The target was a metal-binding protein from Pseudomonadota, possibly a single domain of it.

Target sequence: MSTEILVCVLCRPADLPREHPRPGRALLEAVENMALRDGLSFPIRAVECMSGCNRHCTVSLQAHEKFTYMFGDLAADETSAEQILVCAQLHQNSADGLISRDLRPERLRQGILARIPSISLKPIG

Starting minibinder sequence: GGHHIELEVLKREKTKEYTLYDIIDNFGREYVLIVPINKDDEAAGRVYLKGSKYALNEVIMPKKYADDMKVTINRVEMVLNFMKAVQ

Predicted structure:
Amino acid sequence: MSTEILVCVLCRPADLPREHPRPGRALLEAVENMALRDGLSFPIRAVECMSGCNRHCTVSLQAHEKFTYMFGDLAADETSAEQILVCAQLHQNSADGLISRDLRPERLRQGILARIPSISLKPIG
Amino acid sequence: GGHHIELEVLKREKTKEYTLYDIIDNFGREYVLIVPINKDDEAAGRVYLKGSKYALNEVIMPKKYADDMKVTINRVEMVLNFMKAVQ
């Protein structure tokens, strides 16, 4: 089950000049470029997320029948892109998608926003 | 946008063990959020549609923000909008 990396691309900080790329789009490109450079074949998808942005990037990791993770407070830089890819590898190698806090890279420990159970993991009432 | 989820807190109650929020969105859906107090690790707030016994998701907060209503509601809103956008 290949882990998919989802990047929110619509956020635009209020004081960002309109000619500048949106931070989420820049992070998406950084993750794509680094994955290509390192021979990693994760599916990577832009998500059209609308919000009043806090100038921070949001990313998610998901796979069939696994917990979905959301992370925020990331930056459009190589450090964040590297740590996302490390975490995507951890998620892919996890049977249920759970990743212990201590195994997550620093920004993904501090930036965690949510865990979302898959439909197949929800208890039937 | 007209499809963006916006949340309003209807009630906040703090007990010895958790903070409880009654929340409504701009589409009229009601939620319950239960945030444990004094967790040692990541504080995990469970979000339920009102009347459901199963959580929609867990919003995670650093321990230092676990009692901050603004941070908490913003995270719930962000997560719900992300889940909607991924559909």

Nothing here was measured: all structures and outcomes are computational predictions.

The first step, p.Glu42Gln+p.Glu58Pro, was strongly disfavored by the calculation, and the variant could not be placed reliably on the target. In the starting binder, Glu42 formed salt bridges with target Arg104 and Arg115, while Glu58 paired with Arg115 through both charge and backbone. The mutations removed both charges, and proline also lacks the amide hydrogen used in strand pairing. Either loss could have mattered.

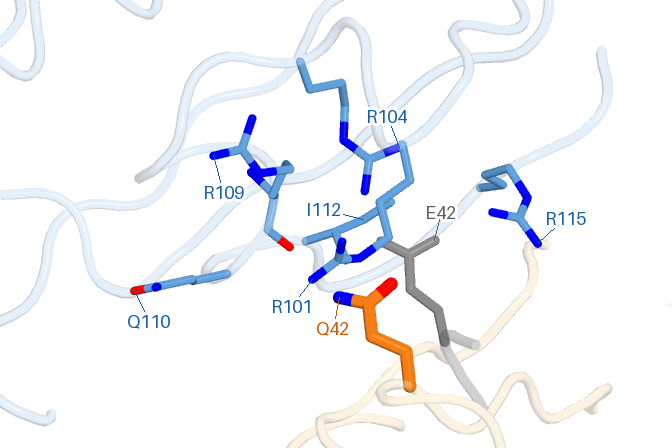
p.Glu42Gln overlaid on the parent pose near target Arg101, Arg104 and Arg115, with the old side chain gray, the new one orange and target residues blue. The close-ups each come from a single predicted structure, whose polar contacts are dashed; the description keeps to bonds found in a majority of the models.

With p.Ala55Pro+p.Asn57Leu, computed binding went up. Binder loop position 55 stayed at the fringe, near target Pro117, and Leu57 only grazed the target Ile116 that Asn57 had rested against. The gains lay elsewhere: the backbone of binder Leu56 hydrogen-bonded to target Ser120, and binder Met78 met target Gly52 and Arg55. A reshaped loop may have seated the binder better, though neither mutation was tested alone. This variant became the parent sequence.

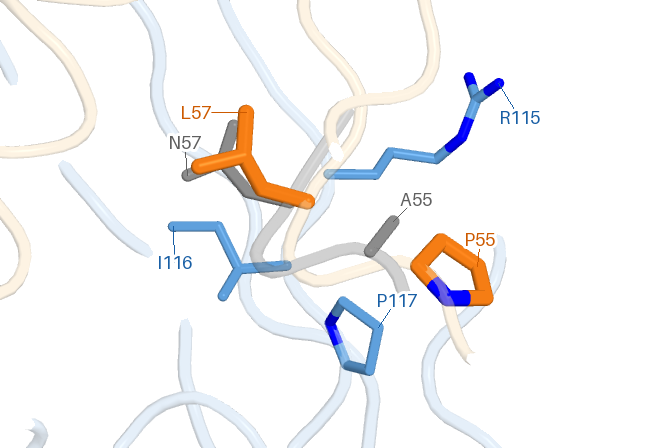
p.Ala55Pro+p.Asn57Leu beside target Arg115, Ile116 and Pro117.

Next, p.Arg29His+p.Ile60Pro underperformed in silico. Binder Arg29 had only brushed the target's C-terminus, and histidine made no lasting contact. On the binder's interface strand, Pro60 still touched target Ile112 and Ala114 but lost the backbone hydrogen bond to Leu113. That break in strand pairing was the likelier cause.

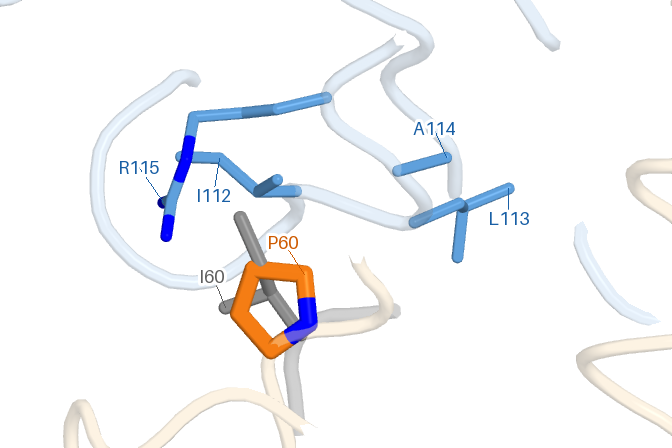
p.Ile60Pro with target Ile112, Leu113, Ala114 and Arg115.

Predicted binding was weaker for p.Glu42Leu+p.Phe82Leu. Binder Leu42 stayed against target Arg101 but could not form the glutamate's salt bridges. On the binder helix, Leu82 kept target Met70 but traded Ser60 and Ile116 for Cys49 and Thr58, and its backbone no longer bonded to Ser51. The pose shifted and the hydrogen bond to target Ser120 disappeared, suggesting that the larger aromatic ring had helped position the binder.

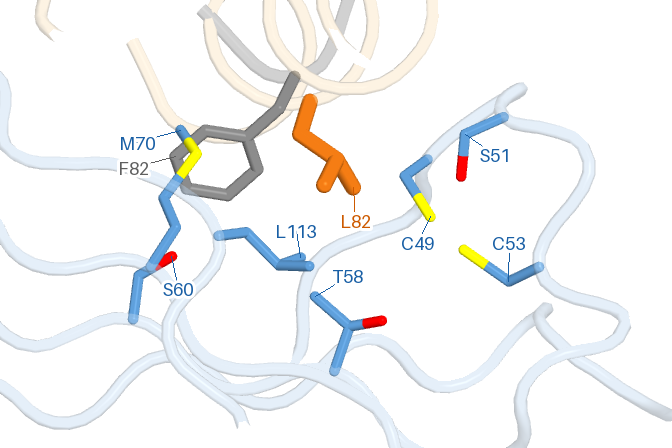
p.Phe82Leu among target Cys49, Ser51, Thr58, Ser60 and Met70.

Computed binding fell sharply with p.Glu58Gln+p.Val79Tyr, which gave no dependable model of the complex. Binder Val79 had sat on the helix against target Met70, Ala114 and Ile116, where a tyrosine plausibly had too little room. Gln58 also gave up the charge that paired with target Arg115, so the two effects could not be separated.

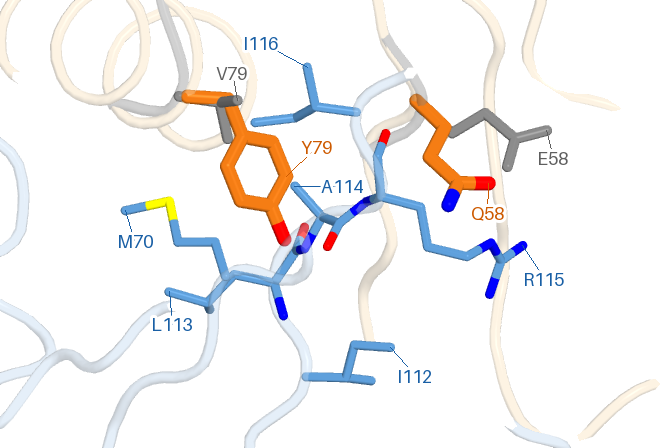
p.Glu58Gln+p.Val79Tyr overlaid on the parent pose, with target Met70, Ala114, Arg115 and Ile116.

The p.Arg46Lys+p.Val86Ile variant was predicted to bind more tightly. Binder position 46 had no persistent target contact with either side chain. Near the end of the helix, Val86 had reached only target Val47, whereas Ile86 also reached Leu6 and Leu121. The extra carbon probably filled this hydrophobic patch more completely. Both mutations were carried into the parent sequence.

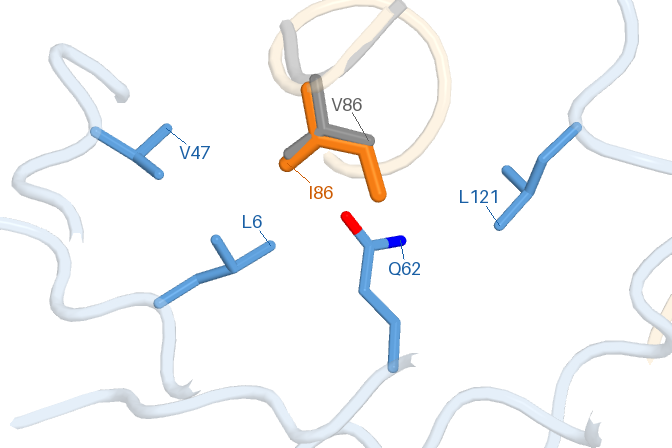
p.Val86Ile with target Leu6, Val47, Gln62 and Leu121.

For p.Ala44Ile+p.Glu58Lys, predicted binding was much weaker. Binder position 44 remained only marginally in touch with target Arg115. Lys58 kept its backbone hydrogen bond to that arginine but replaced a salt bridge with two neighboring positive charges, a likely source of repulsion. Binder Phe82 also lost its contacts with target Cys8, Cys49 and Ser51.

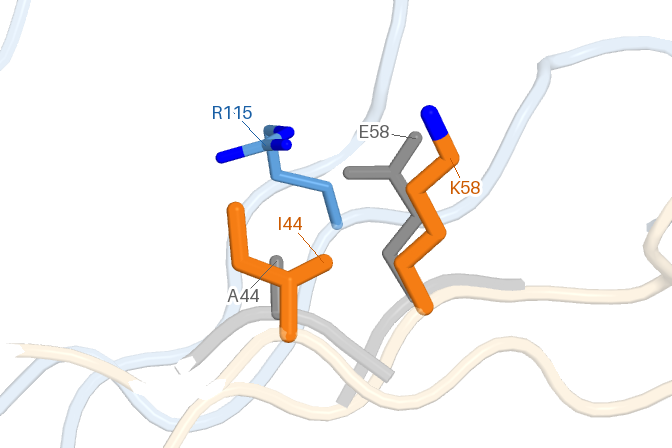
p.Ala44Ile+p.Glu58Lys around target Arg115.

The following step, p.Asp41Tyr+p.Ala44Leu, left computed binding essentially unchanged. Binder Tyr41 lay against target Arg101, which the aspartate had only skimmed, and Leu44 stayed as peripheral to target Arg115 as alanine had been. Added bulk at this edge brought no evident benefit, and the parent sequence was kept.

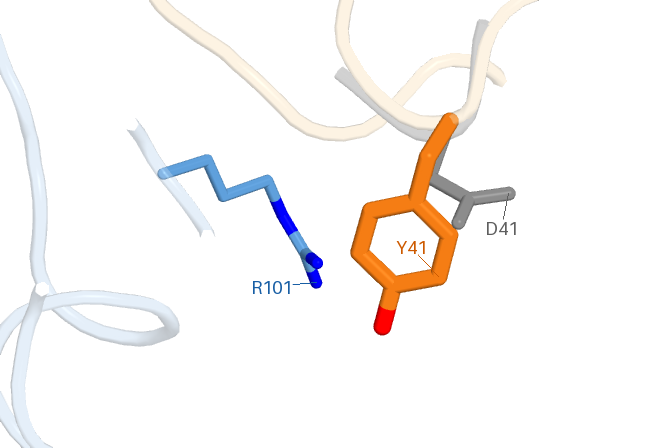
p.Asp41Tyr next to target Arg101.

The calculation disfavored p.Asn81Glu+p.Ile86Phe. On the binder helix, Glu81 made closer contact with target Ser51, while Phe86 kept target Leu6 and Leu121 but exchanged Val47 for Gln62. One turn away, binder Phe82 lost target Cys8, Cys49 and Ser51. The ring at 86 may have been too large for a patch that suited isoleucine, displacing the helix.

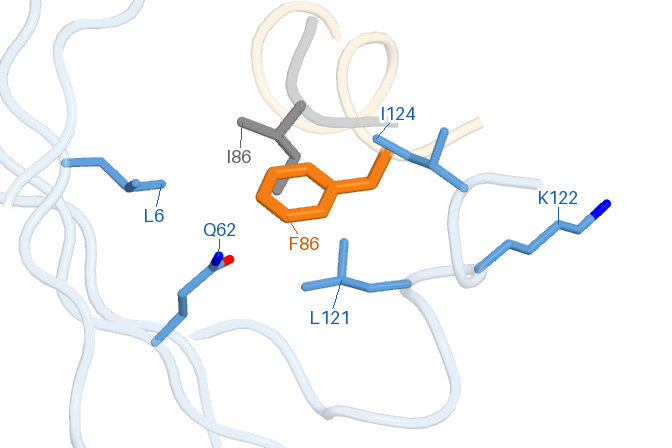
p.Ile86Phe with target Leu6, Gln62 and Leu121, the parent binder overlaid on the new pose.

Although chemically conservative, p.Ile60Val+p.Val79Leu underperformed by a wide margin in silico. Binder Val60 preserved the backbone bond to target Leu113 and still touched Ile112 and Ala114. Binder Leu79 gained target Met70 and Leu113 but lost Ile116, while its helix neighbors Met78 and Met83 came away from target Met70 and Ser120, respectively. Crowding at 79 was plausible, but these modest changes did not fully explain so large a drop.

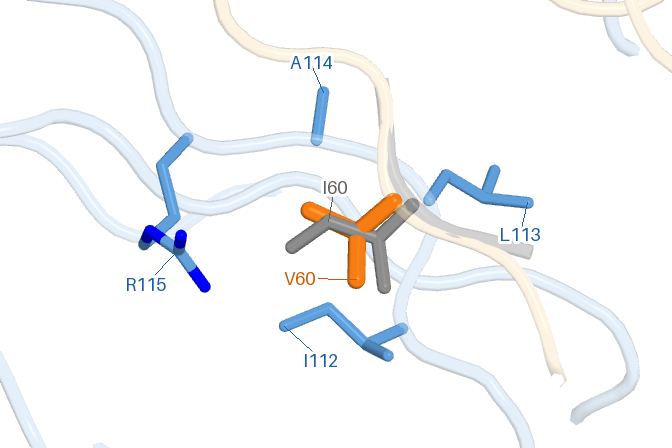
p.Ile60Val with target Ile112, Leu113, Ala114 and Arg115.

With p.Ile23Leu+p.Glu42Tyr, predicted binding stayed about level, and the parent sequence was retained. Binder position 23 lay outside the interface. Tyr42 kept contact with target Arg101 without the salt bridges to Arg101 and Arg104. Those bridges therefore seemed dispensable, at least with an aromatic ring in their place.

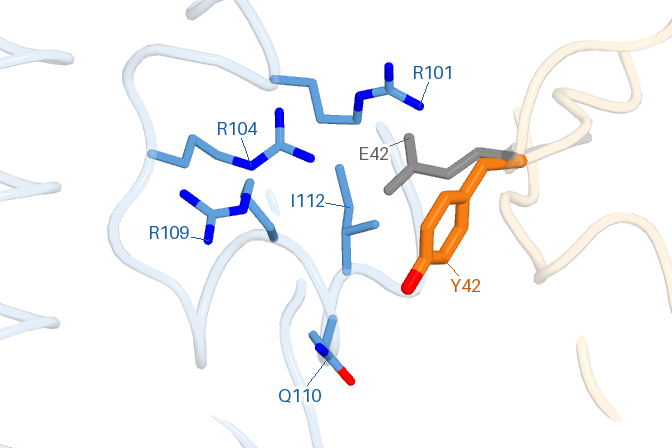
p.Glu42Tyr near target Arg101 and Arg104.

The p.Pro36Ser+p.Glu58Met variant outperformed the parent sequence in silico. Binder position 36 made no stable target contact before or after. Met58 gave up the salt bridge to target Arg115 but kept the backbone hydrogen bond, so a negative charge was not required there. Binder Asp40 gained contact with target Arg101, while binder Glu42 lost its bridge to Arg104. The contacts did not explain the improvement, and an indirect effect of Ser36 remained possible. This became the new parent sequence.

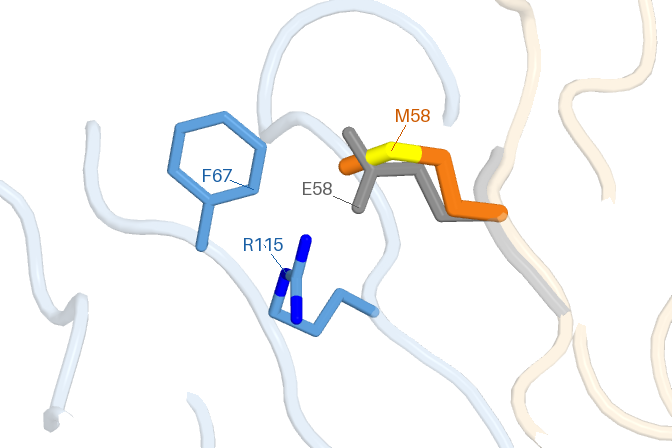
p.Glu58Met with target Phe67 and Arg115.

Computed binding went down steeply for p.Val79Thr+p.Gln87Met. Binder Thr79 kept target Ala114 but exchanged Ile116 for Met70, and Met87, at the binder's C-terminus, lost the glutamine's contact with target Leu121. Binder Leu56 also detached from target Ser120. Threonine is close to valine in size, so its hydroxyl may have been poorly suited to these nonpolar surroundings, although the terminal mutation could have contributed.

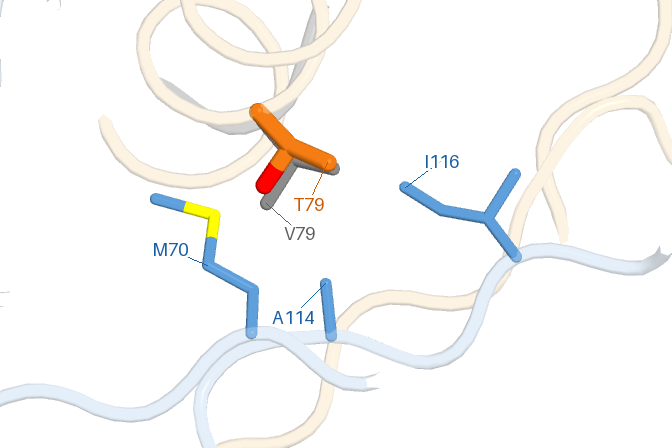
p.Val79Thr among target Met70, Ala114 and Ile116.

The p.Arg75Val+p.Gln87Lys variant was predicted to bind more weakly. Binder Val75 removed a like-charge approach to target Arg55 but was too short to keep the arginine's close contact with target Leu113. Binder Lys87 stayed against target Leu121 and added a hydrogen bond to the backbone of Ser120. These apparent gains came with looser helix contacts: binder Phe82 lost target Cys8 and Ser51, and binder Ile86 lost target Leu6.

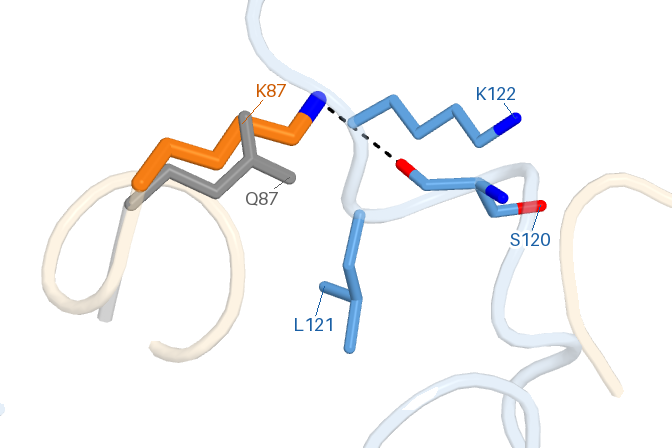
p.Gln87Lys beside target Ser120, Leu121 and Lys122.

Predicted binding also weakened with p.Leu56Ala+p.Arg75Lys. Binder Ala56 kept the backbone hydrogen bond to target Ser120 but no longer nestled against it. Binder Lys75 hardly reached target Leu113, and binder Met78 lost target Arg55 and Met70. Both replacements at 75 had thus loosened the Leu113 contact, suggesting that arginine's reach mattered more than its charge, though neither was tested alone.

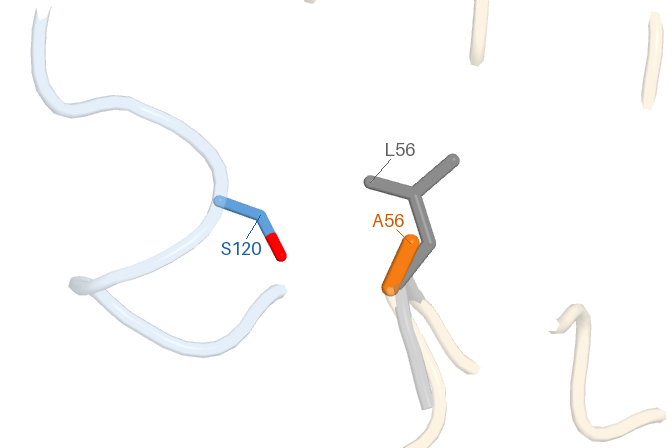
p.Leu56Ala next to target Ser120.

The calculation was roughly indifferent to p.Met58Ile+p.Val59Leu, so the parent sequence stood. Binder Ile58 maintained the backbone bond to target Arg115 and added contact with Pro117, while binder position 59 stayed only loosely near target Leu113 and Ala114. This stretch of strand apparently tolerated different hydrophobic side chains as long as its backbone stayed paired.

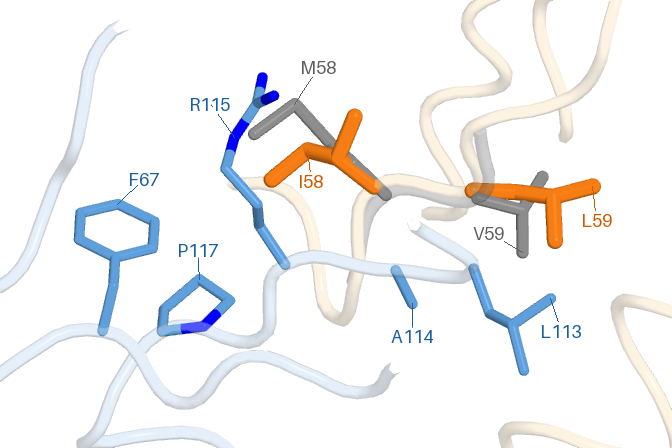
p.Met58Ile+p.Val59Leu with target Leu113, Ala114, Arg115 and Pro117.

The p.Phe82Glu+p.Ile86Lys variant was heavily disfavored by the calculation, which found no convincing bound arrangement. Binder Phe82 had covered target Cys8, Ser60 and Met70, and binder Ile86 had covered target Leu6, Val47 and Leu121. Burying charged groups against this largely nonpolar surface would cost them their hydration, which probably accounted for the result.

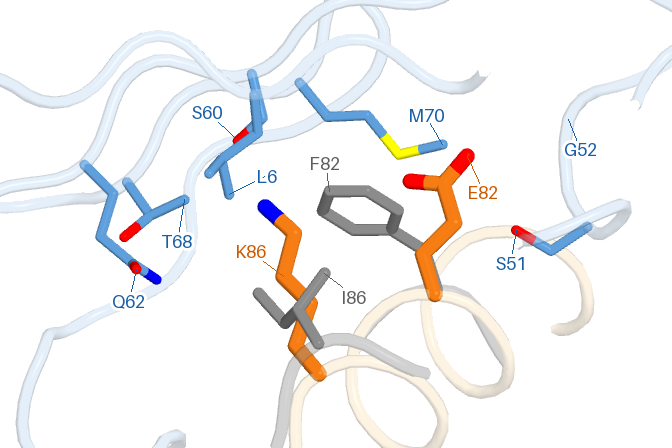
p.Phe82Glu+p.Ile86Lys overlaid on the parent pose, with target Leu6, Ser51, Ser60 and Met70.

With p.Ile60Gln+p.Met83Ile, computed binding went down. Binder Gln60 retained both the contact with target Ile112 and the backbone bond to Leu113, though with a more polar side chain. On the helix, Ile83 kept target Ile116 and Leu121 but lost Ser120, while binder Phe82 lost target Cys8 and Ser51, and binder Ile86 lost target Val47. The branched residue may have unsettled the helix contacts, but glutamine could have shared the cost.

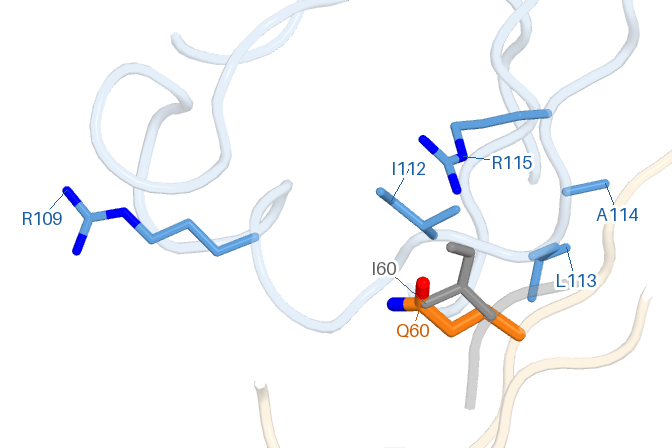
p.Ile60Gln with target Ile112, Leu113, Ala114 and Arg115.

The best design overall carried p.Pro36Ser+p.Arg46Lys+p.Ala55Pro+p.Asn57Leu+p.Glu58Met+p.Val86Ile. It was predicted to bind much more tightly than the starting binder, with a confidently modelled interface.

Final sequence: GGHHIELEVLKREKTKEYTLYDIIDNFGREYVLIVSINKDDEAAGKVYLKGSKYPLLMVIMPKKYADDMKVTINRVEMVLNFMKAIQ

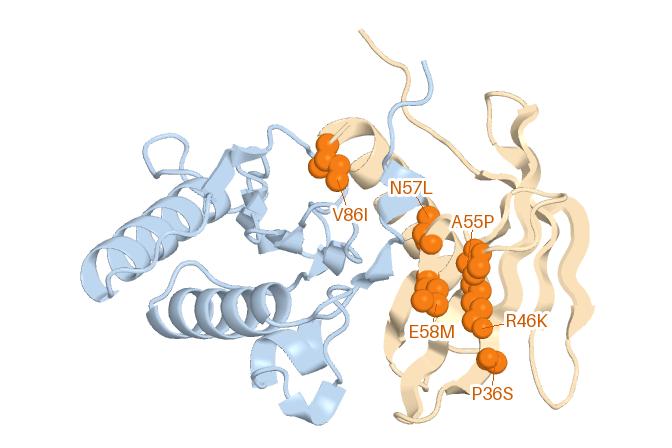
The final complex, with the target pale blue, the binder pale orange and side chains that differ from the start as orange spheres.

Taken together, the predictions favored a binder that paired a strand with the target and laid a hydrophobic helix face beside it. On the strand, the backbones of binder positions 58 and 60 bonded to target Arg115 and Leu113, and that of Leu56 to target Ser120. Methionine or isoleucine suited position 58, and isoleucine was preferred at 60. On the helix, the favored residues were a small, nonpolar Val79 against target Ala114 and Ile116, an aromatic Phe82 over Cys8, Ser60 and Met70, a flexible Met83 by Ile116 and Leu121, and a medium-sized Ile86 against Leu6, Val47 and Leu121. Binder Arg75 and Met78 extended this face to target Leu113 and Gly52, respectively, whereas the salt bridges of binder Glu42 appeared optional.

Since all mutations came in pairs, individual effects remained inferences. The predictions argued against proline at the paired strand positions, a positive charge facing target Arg115, larger or polar residues at binder position 79, a bulky ring at 86, and charged side chains at 82 and 86.